Designing a minibinder against a putative quinol monooxygenase

The target is a putative quinol monooxygenase from Nocardia.

Target sequence: MSGIHHGPGSIHCLQAPHPVFGSRRDGIGEDRTFDEGVSVPYAVIARYRVAPEDTAVVRAALEKMRTHTLREPGNLLYILHTDPADPAIFTIYEQYADESGFEAHKNTPHFAEHILGTIFPRLTERVVSFGSVLD

Starting binder sequence: QQEFFEALANLKKALENYKKTGDKDSLKDAKDAFKNVAKEIKKLKDQGSKFYKETFGKNSGKNLAENFKEDFKDDEEIKKIVEEFKKEV

Computed backbone of the complex, before any changes:
Amino acid sequence: MSGIHHGPGSIHCLQAPHPVFGSRRDGIGEDRTFDEGVSVPYAVIARYRVAPEDTAVVRAALEKMRTHTLREPGNLLYILHTDPADPAIFTIYEQYADESGFEAHKNTPHFAEHILGTIFPRLTERVVSFGSVLD
Amino acid sequence: QQEFFEALANLKKALENYKKTGDKDSLKDAKDAFKNVAKEIKKLKDQGSKFYKETFGKNSGKNLAENFKEDFKDDEEIKKIVEEFKKEV
């Protein structure tokens, strides 16, 4: 599955990398030292409903969000969806290398501009779920 | 929370009206709307709300304020209002 890197002028379907590295026990073998060097992706699933007349503005803001978020070192993927039955419902599936990647995401200027500044004034519903990705 | 989304929507409306009119009454409405957004953010933070933790990073309020300052870079009255907002968030 590719399409993680969506910037102006390019669309690709890319497999999301699973950047998990273990560390070996102190100079000998593989064991519990992998715990500190191993993380699983942190998933965020956001569902936004807006008024029908706001659909175009919110879609544009989400596309800008995707462009900037895919450049964040901690972001692994950022996939935009509309609901096939209702174009005023958006779902965003996100993955980060770990939870700190999501914390950094919330601290970016593009999050404040597009999520807080453009989208949130227009939301009629918001549901967000979090997950640790299972292998 | 719904109150926070409503506060943001009211701010958007107040700023749109101020851009159209430029008058003293619409500037006051914008000032009041900024104060209400700051109040709602503080309420969510003080309550330890799940929504606040999910949505706001340490710099979110500052970043939001900077975006408004950029949007109104030639308006000294709005910039004063945004500086007060920034102190509250």

However plausible they seem, all structures and binding effects here are computed predictions, not measurements.

Variant 1. Does K12R render the binder less effective at binding the target?

Result: No, it is predicted to be more effective. In the binder's first helix, Arg12 rests against target Pro121 and Arg122 as lysine did, still placing like charges close together. Elsewhere, binder Phe56 gains contact with target Leu116, while some packing on target Phe120, Pro121 and Leu123 is lost. These contacts do not clearly explain the gain. K12R is carried forward into the working design.

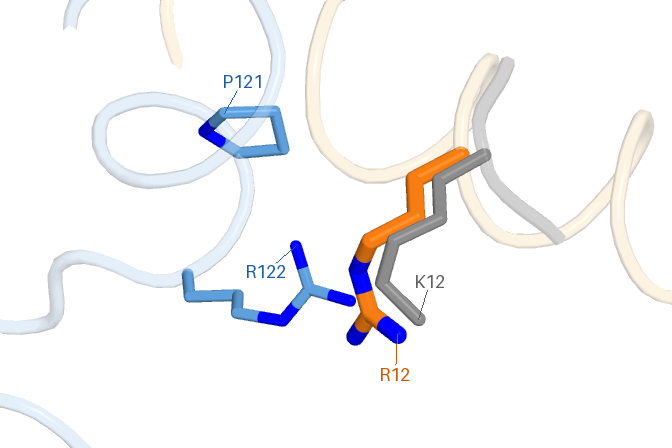
K12R beside target Pro121 and Arg122, with the old side chain gray, the new one orange and target residues blue. In every panel, a dashed line is a polar contact in that particular model; a bond that most other predictions lack is treated as absent in the text.

Variant 2. Is my colleague right that the R12V variant binds more poorly than the working design?

Result: Yes, predicted binding is far poorer. Binder Val12 still meets target Pro121 but no longer reaches Arg122. Removing the like charge might sound helpful, yet the reach of a long side chain appears to matter more here. The binder keeps Arg12.

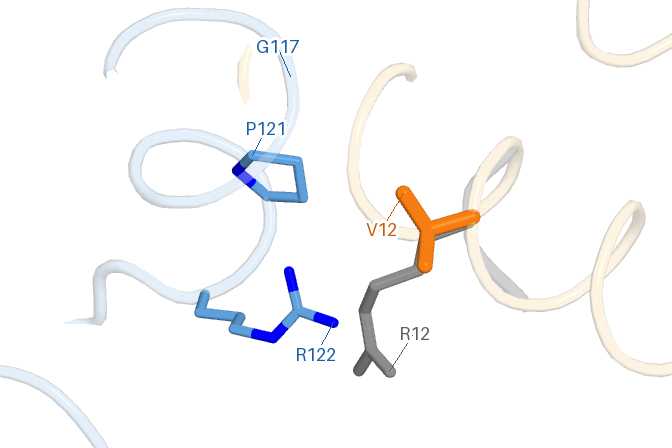
R12V near target Gly117, Pro121 and Arg122, with the old binder laid onto the new pose.

Variant 3. Do F5V and F51Y together weaken or strengthen binding?

Result: They greatly weaken predicted binding. Binder Phe5, in the first helix, lies against target Phe120 and Arg126, whereas valine only grazes Phe120, Pro121 and Leu123. Binder position 51, in the third helix, makes marginal contact with either ring. Losing the broad aromatic face at position 5 is a likely cause, though neither edit is tested alone. Both are dropped.

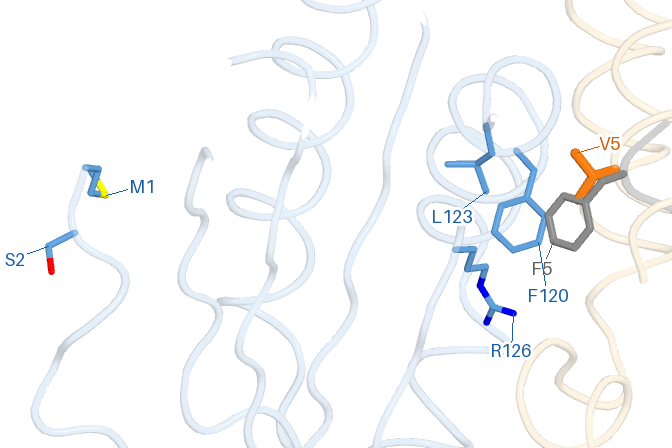
F5V with target residues including Phe120, Leu123 and Arg126.

Variant 4. Statement: A9F with E54I would impair recognition of the target. True?

Result: True, predicted recognition is severely impaired. Beforehand, binder Ala9 in the first helix just brushes target Pro121, and binder Glu54 in the third lies against target Phe130. The variant yields no reliable pose, so its contacts cannot explain the loss. Neither edit is kept.

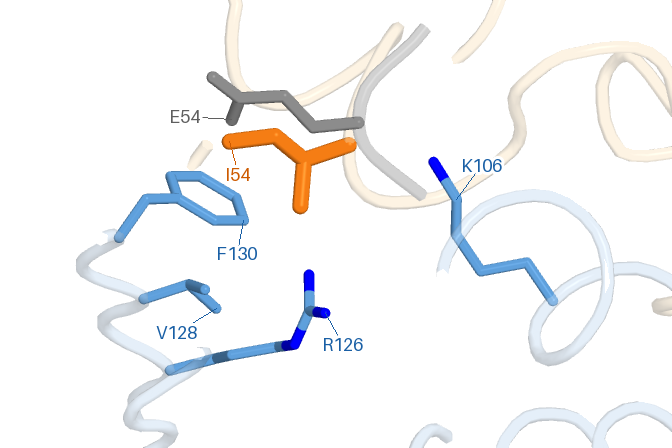
E54I with target Lys106, Arg126, Val128 and Phe130.

Variant 5. Is the variant with F5I and R12M a weaker or stronger partner for the target?

Result: Much weaker, the prediction suggests. The binder sits differently: its residue 5 moves from target Phe120 and Arg126 to Ala112 and Glu113, and its residue 12 from target Pro121 and Arg122 to Phe111 and Leu116. The original pair may help position the first helix, and both are retained.

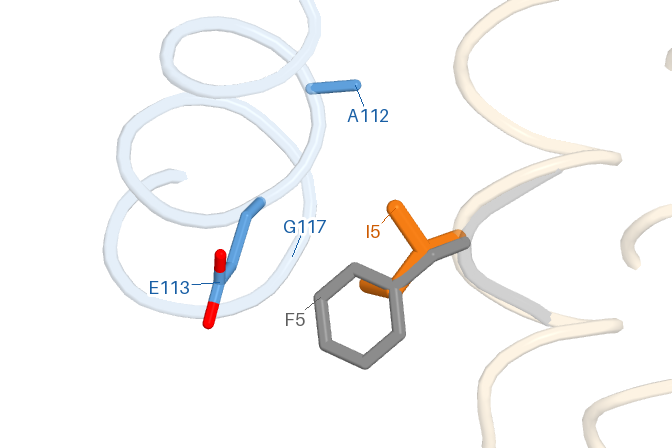
F5I near target Ala112, Glu113 and Gly117, with the old binder laid onto the new pose.

Variant 6. Do R12V and N63L render the binder less effective?

Result: Yes, it is predicted to be far less effective. Binder Val12 again falls short of target Arg122. In the binder's fourth helix, Leu63 packs against target Asn107, Thr108 and Pro109 but cannot make asparagine's hydrogen bond to the Asn107 backbone. Since R12V alone is already very costly, the effect of N63L is unclear. Both are discarded.

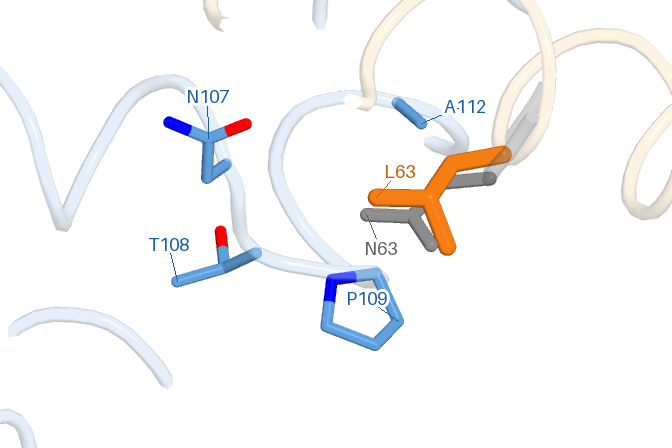
N63L with target Asn107, Thr108, Pro109 and Ala112.

Variant 7. My colleague thinks that the variant with G61F and N67K binds more poorly than the working design. Would you agree?

Result: No, it is predicted to bind more strongly. Both edits lie in the binder's fourth helix. Gly61 has no consistent target contact, whereas Phe61 reaches target Leu116. Binder Lys67 lies against target Glu113 as asparagine did, now with a complementary charge.

Binder Phe56 and Leu64 also gain packing on target Phe120 and Ala112, respectively, and binder Glu54 gains a backbone hydrogen bond to target Lys106, although binder Phe4 loosens from target Phe120. Fuller burial of hydrophobic surface may explain the gain, but the edits are not tested separately. Both join K12R in the working design.

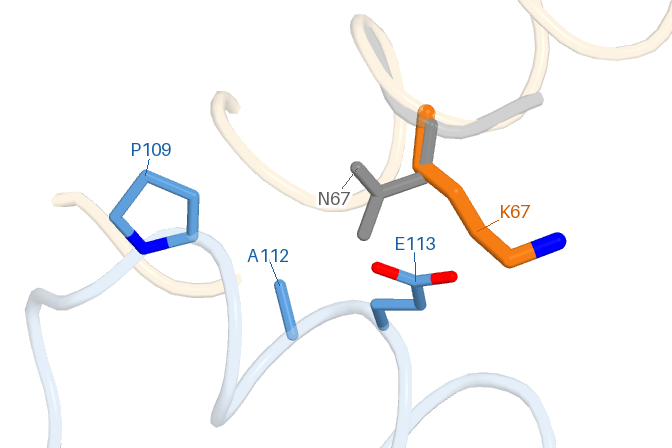
N67K with target Pro109, Ala112 and Glu113.

Variant 8. Does K53D weaken or strengthen binding to the target?

Result: Neither; predicted binding is about steady. Binder residue 53, in the third helix, hydrogen-bonds to target Lys106 through its backbone both before and after. That probably explains why even reversing the side chain's charge matters little. The working design keeps Lys53.

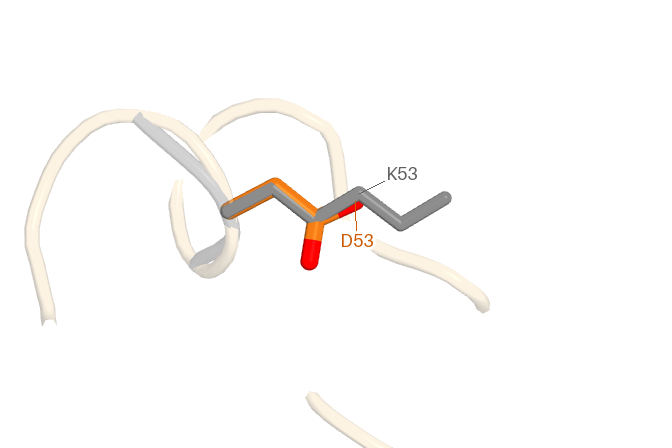
K53D with the old binder laid onto the new pose and no target residue close enough to draw.

Variant 9. Statement: K67I would impair recognition of the target. True?

Result: Not true; predicted recognition stays about the same. Binder Ile67 sits against target Glu113 as lysine does. A positive charge therefore seems dispensable here, which hints that Phe61 matters more in variant 7, without proving it. The binder retains Lys67.

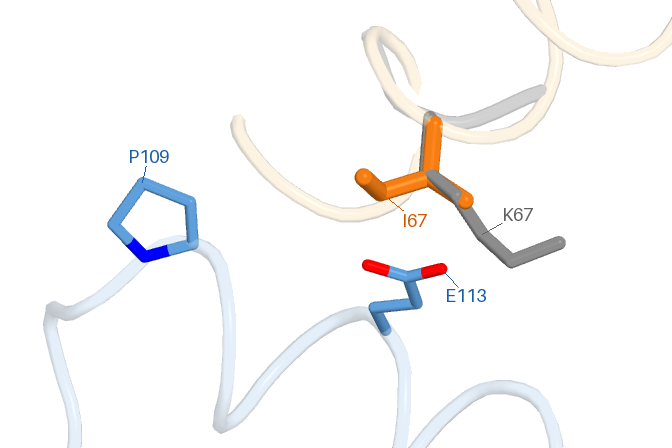
K67I with target Pro109 and Glu113.

Variant 10. Is the F4L variant a weaker or stronger partner for the target?

Result: Apparently neither, as modelled. Binder Phe4, in the first helix, by now only skims target Phe120, and leucine makes no lasting contact. Binder Ala9 settles against target Pro121. The ring at position 4 seems to contribute little, and the edit is not adopted.

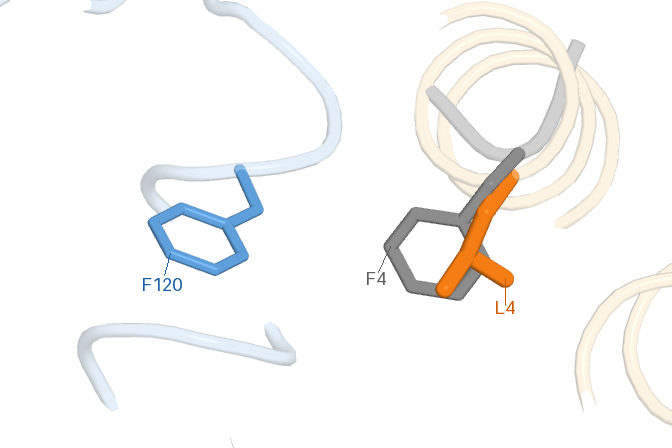
F4L with target Phe120.

Variant 11. Does G57L render the binder less effective at binding the target?

Result: Yes, far less effective in the prediction. Binder Gly57, in the loop between the third and fourth helices, lightly touches target Glu103, Lys106 and Asn107. Leucine packs against them, but backbone hydrogen bonds disappear from binder Lys53 to target Lys106 and from binder Lys58 and Asn59 to target Asn107. Glycine's small size and flexibility probably let the loop lie close enough to form those bonds. Gly57 stays.

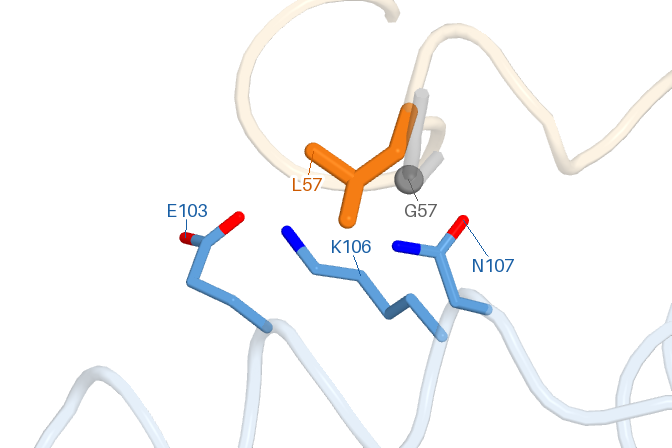
G57L with target Glu103, Lys106 and Asn107.

Variant 12. Is it true, as my colleague thinks, that the variant with R12V and S60Q binds more poorly than the working design?

Result: Yes, the prediction sides with your colleague. Binder Val12 loses target Arg122 once more. In the binder's fourth helix, Gln60 keeps serine's hydrogen bond to the target Lys106 backbone, adds another to the Thr108 backbone, and packs against target Asn107, Phe111, Ala112 and Leu116. The loss is milder than with R12V alone, so glutamine may compensate in part, though the working design has changed since then. Neither edit is kept.

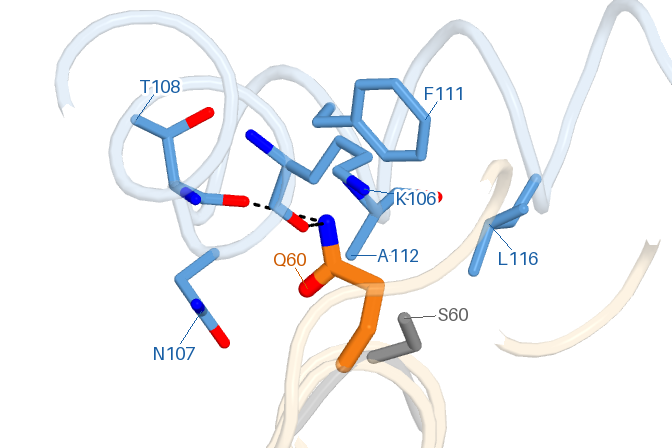
S60Q with target Lys106, Asn107, Thr108, Phe111, Ala112 and Leu116.

Variant 13. Does E54Q weaken or strengthen binding to the target?

Result: Neither; computed binding holds roughly level. Binder Gln54 preserves both the backbone hydrogen bond to target Lys106 and the packing against target Phe130. Glutamine is neutral but shaped much like glutamate, so the negative charge appears unnecessary. Glu54 remains in the working design.

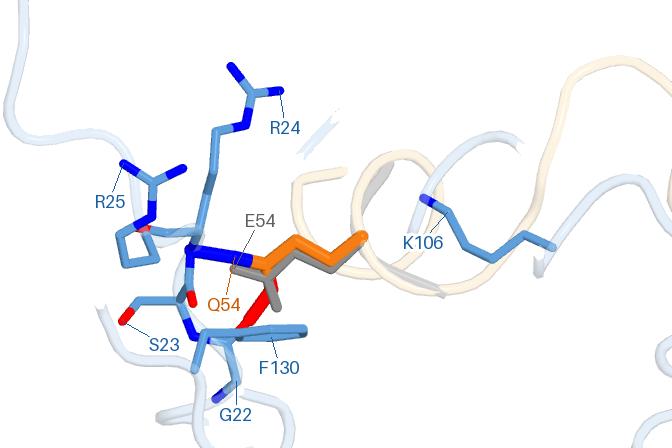
E54Q with target residues including Arg24, Arg25, Lys106 and Phe130.

Variant 14. Statement: F51L with S60R would impair recognition of the target. True?

Result: True, recognition is expected to suffer greatly. Binder Leu51 packs more closely on target Arg126 than phenylalanine does. Binder Arg60 keeps the hydrogen bond to the target Lys106 backbone and forms a salt bridge with target Glu103, but brings its positive charge near that of Lys106.

Binder Glu54 gains a salt bridge to target Arg126, yet binder Lys53 and Thr55 lose their hydrogen bonds to target Lys106 and Arg126, and binder Phe56 leaves target Leu116. The bulky arginine may unsettle this stretch, although F51L could share the blame. Both edits are dropped.

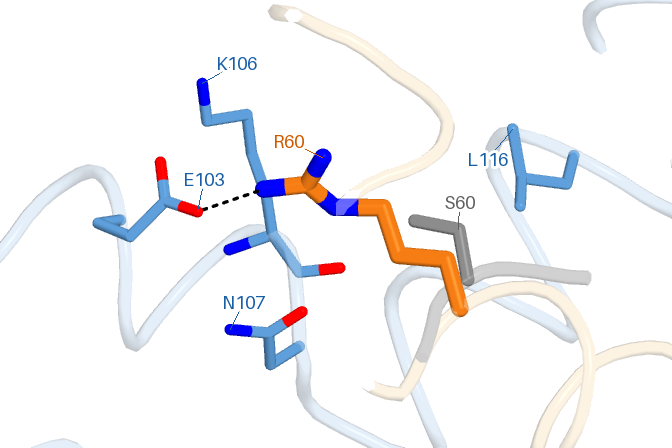
S60R near target Glu103, Lys106, Asn107 and Leu116, with the old binder laid onto the new pose.

Variant 15. Is the N59T variant a weaker or stronger partner for the target?

Result: Neither, going by the prediction. At the start of the binder's fourth helix, Thr59 keeps asparagine's backbone hydrogen bond to target Asn107 and adds further hydrogen bonds to that residue. These may merely replace bonds otherwise made with water. The binder keeps Asn59.

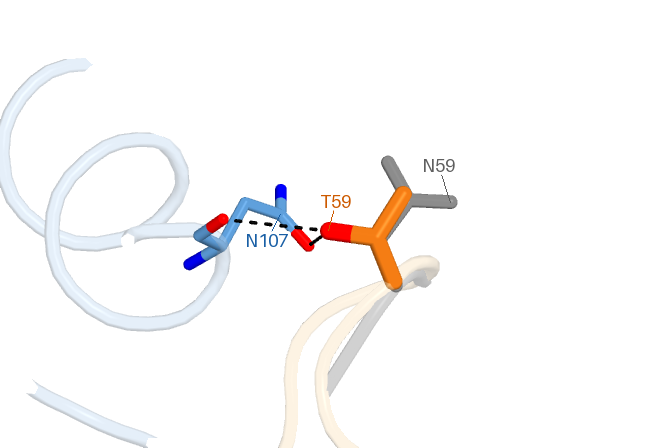
N59T with target Asn107.

Variant 16. Do E54I and K67G render the binder less effective?

Result: Yes, predicted binding falls sharply. Binder Ile54 retains the contacts with target Lys106 and Phe130, while binder Gly67 gives up packing on target Glu113 and only grazes that area. Binder Phe56 loses target Leu116 and Phe120, and binder Phe61 also loses Leu116. Glycine could loosen the fourth helix, or branched isoleucine could shift the third; this pair cannot distinguish the two. Neither is kept.

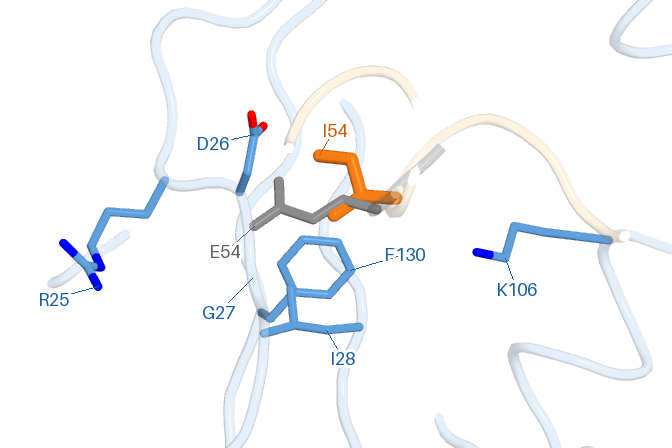
E54I near target residues including Lys106 and Phe130, with the old binder laid onto the new pose.

The best design overall is variant 7, carrying K12R, G61F and N67K. It is predicted to bind far better than the starting binder, and its interface is modelled with confidence.

Final binder sequence: QQEFFEALANLRKALENYKKTGDKDSLKDAKDAFKNVAKEIKKLKDQGSKFYKETFGKNSFKNLAEKFKEDFKDDEEIKKIVEEFKKEV

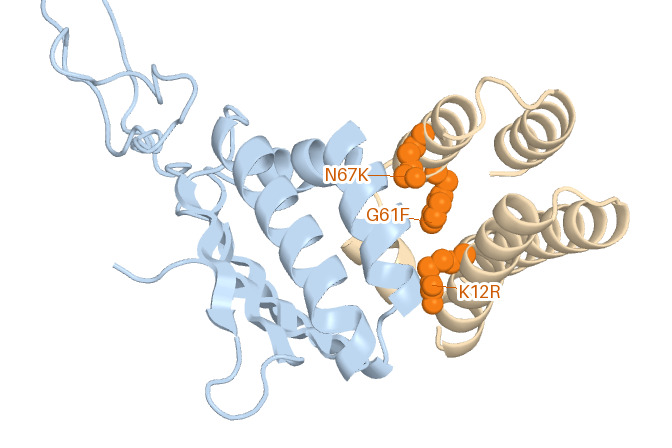
The final complex, with the target pale blue, the binder pale orange and side chains that differ from the start as orange spheres.

The predictions favor a binder that covers the hydrophobic patch around target Leu116, Phe120 and Pro121 with large nonpolar side chains, here binder Phe5, Leu8, Phe56, Phe61 and Leu64. At binder position 12 they favor arginine over lysine and especially valine, despite the like charge of target Arg122, which forms a salt bridge with binder Glu16.

They also favor a close fit along target Lys106 and Asn107, with hydrogen bonds from the backbone of binder residues 53, 54, 58 and 59 and from polar side chains at 60 and 63. Glycine at 57 appears to permit this fit. Binder positions 4, 53, 54, 59 and 67 each tolerate the single edit tried there, with no clear predicted gain.

The predictions argue against valine at binder position 12 and bulk at 57. Less certainly, because the evidence comes from paired edits, they discourage a smaller side chain at 5, isoleucine at 54, arginine at 60 and glycine at 67. Added packing or salt bridges bring no predicted benefit here when they come at the cost of the backbone hydrogen bonds.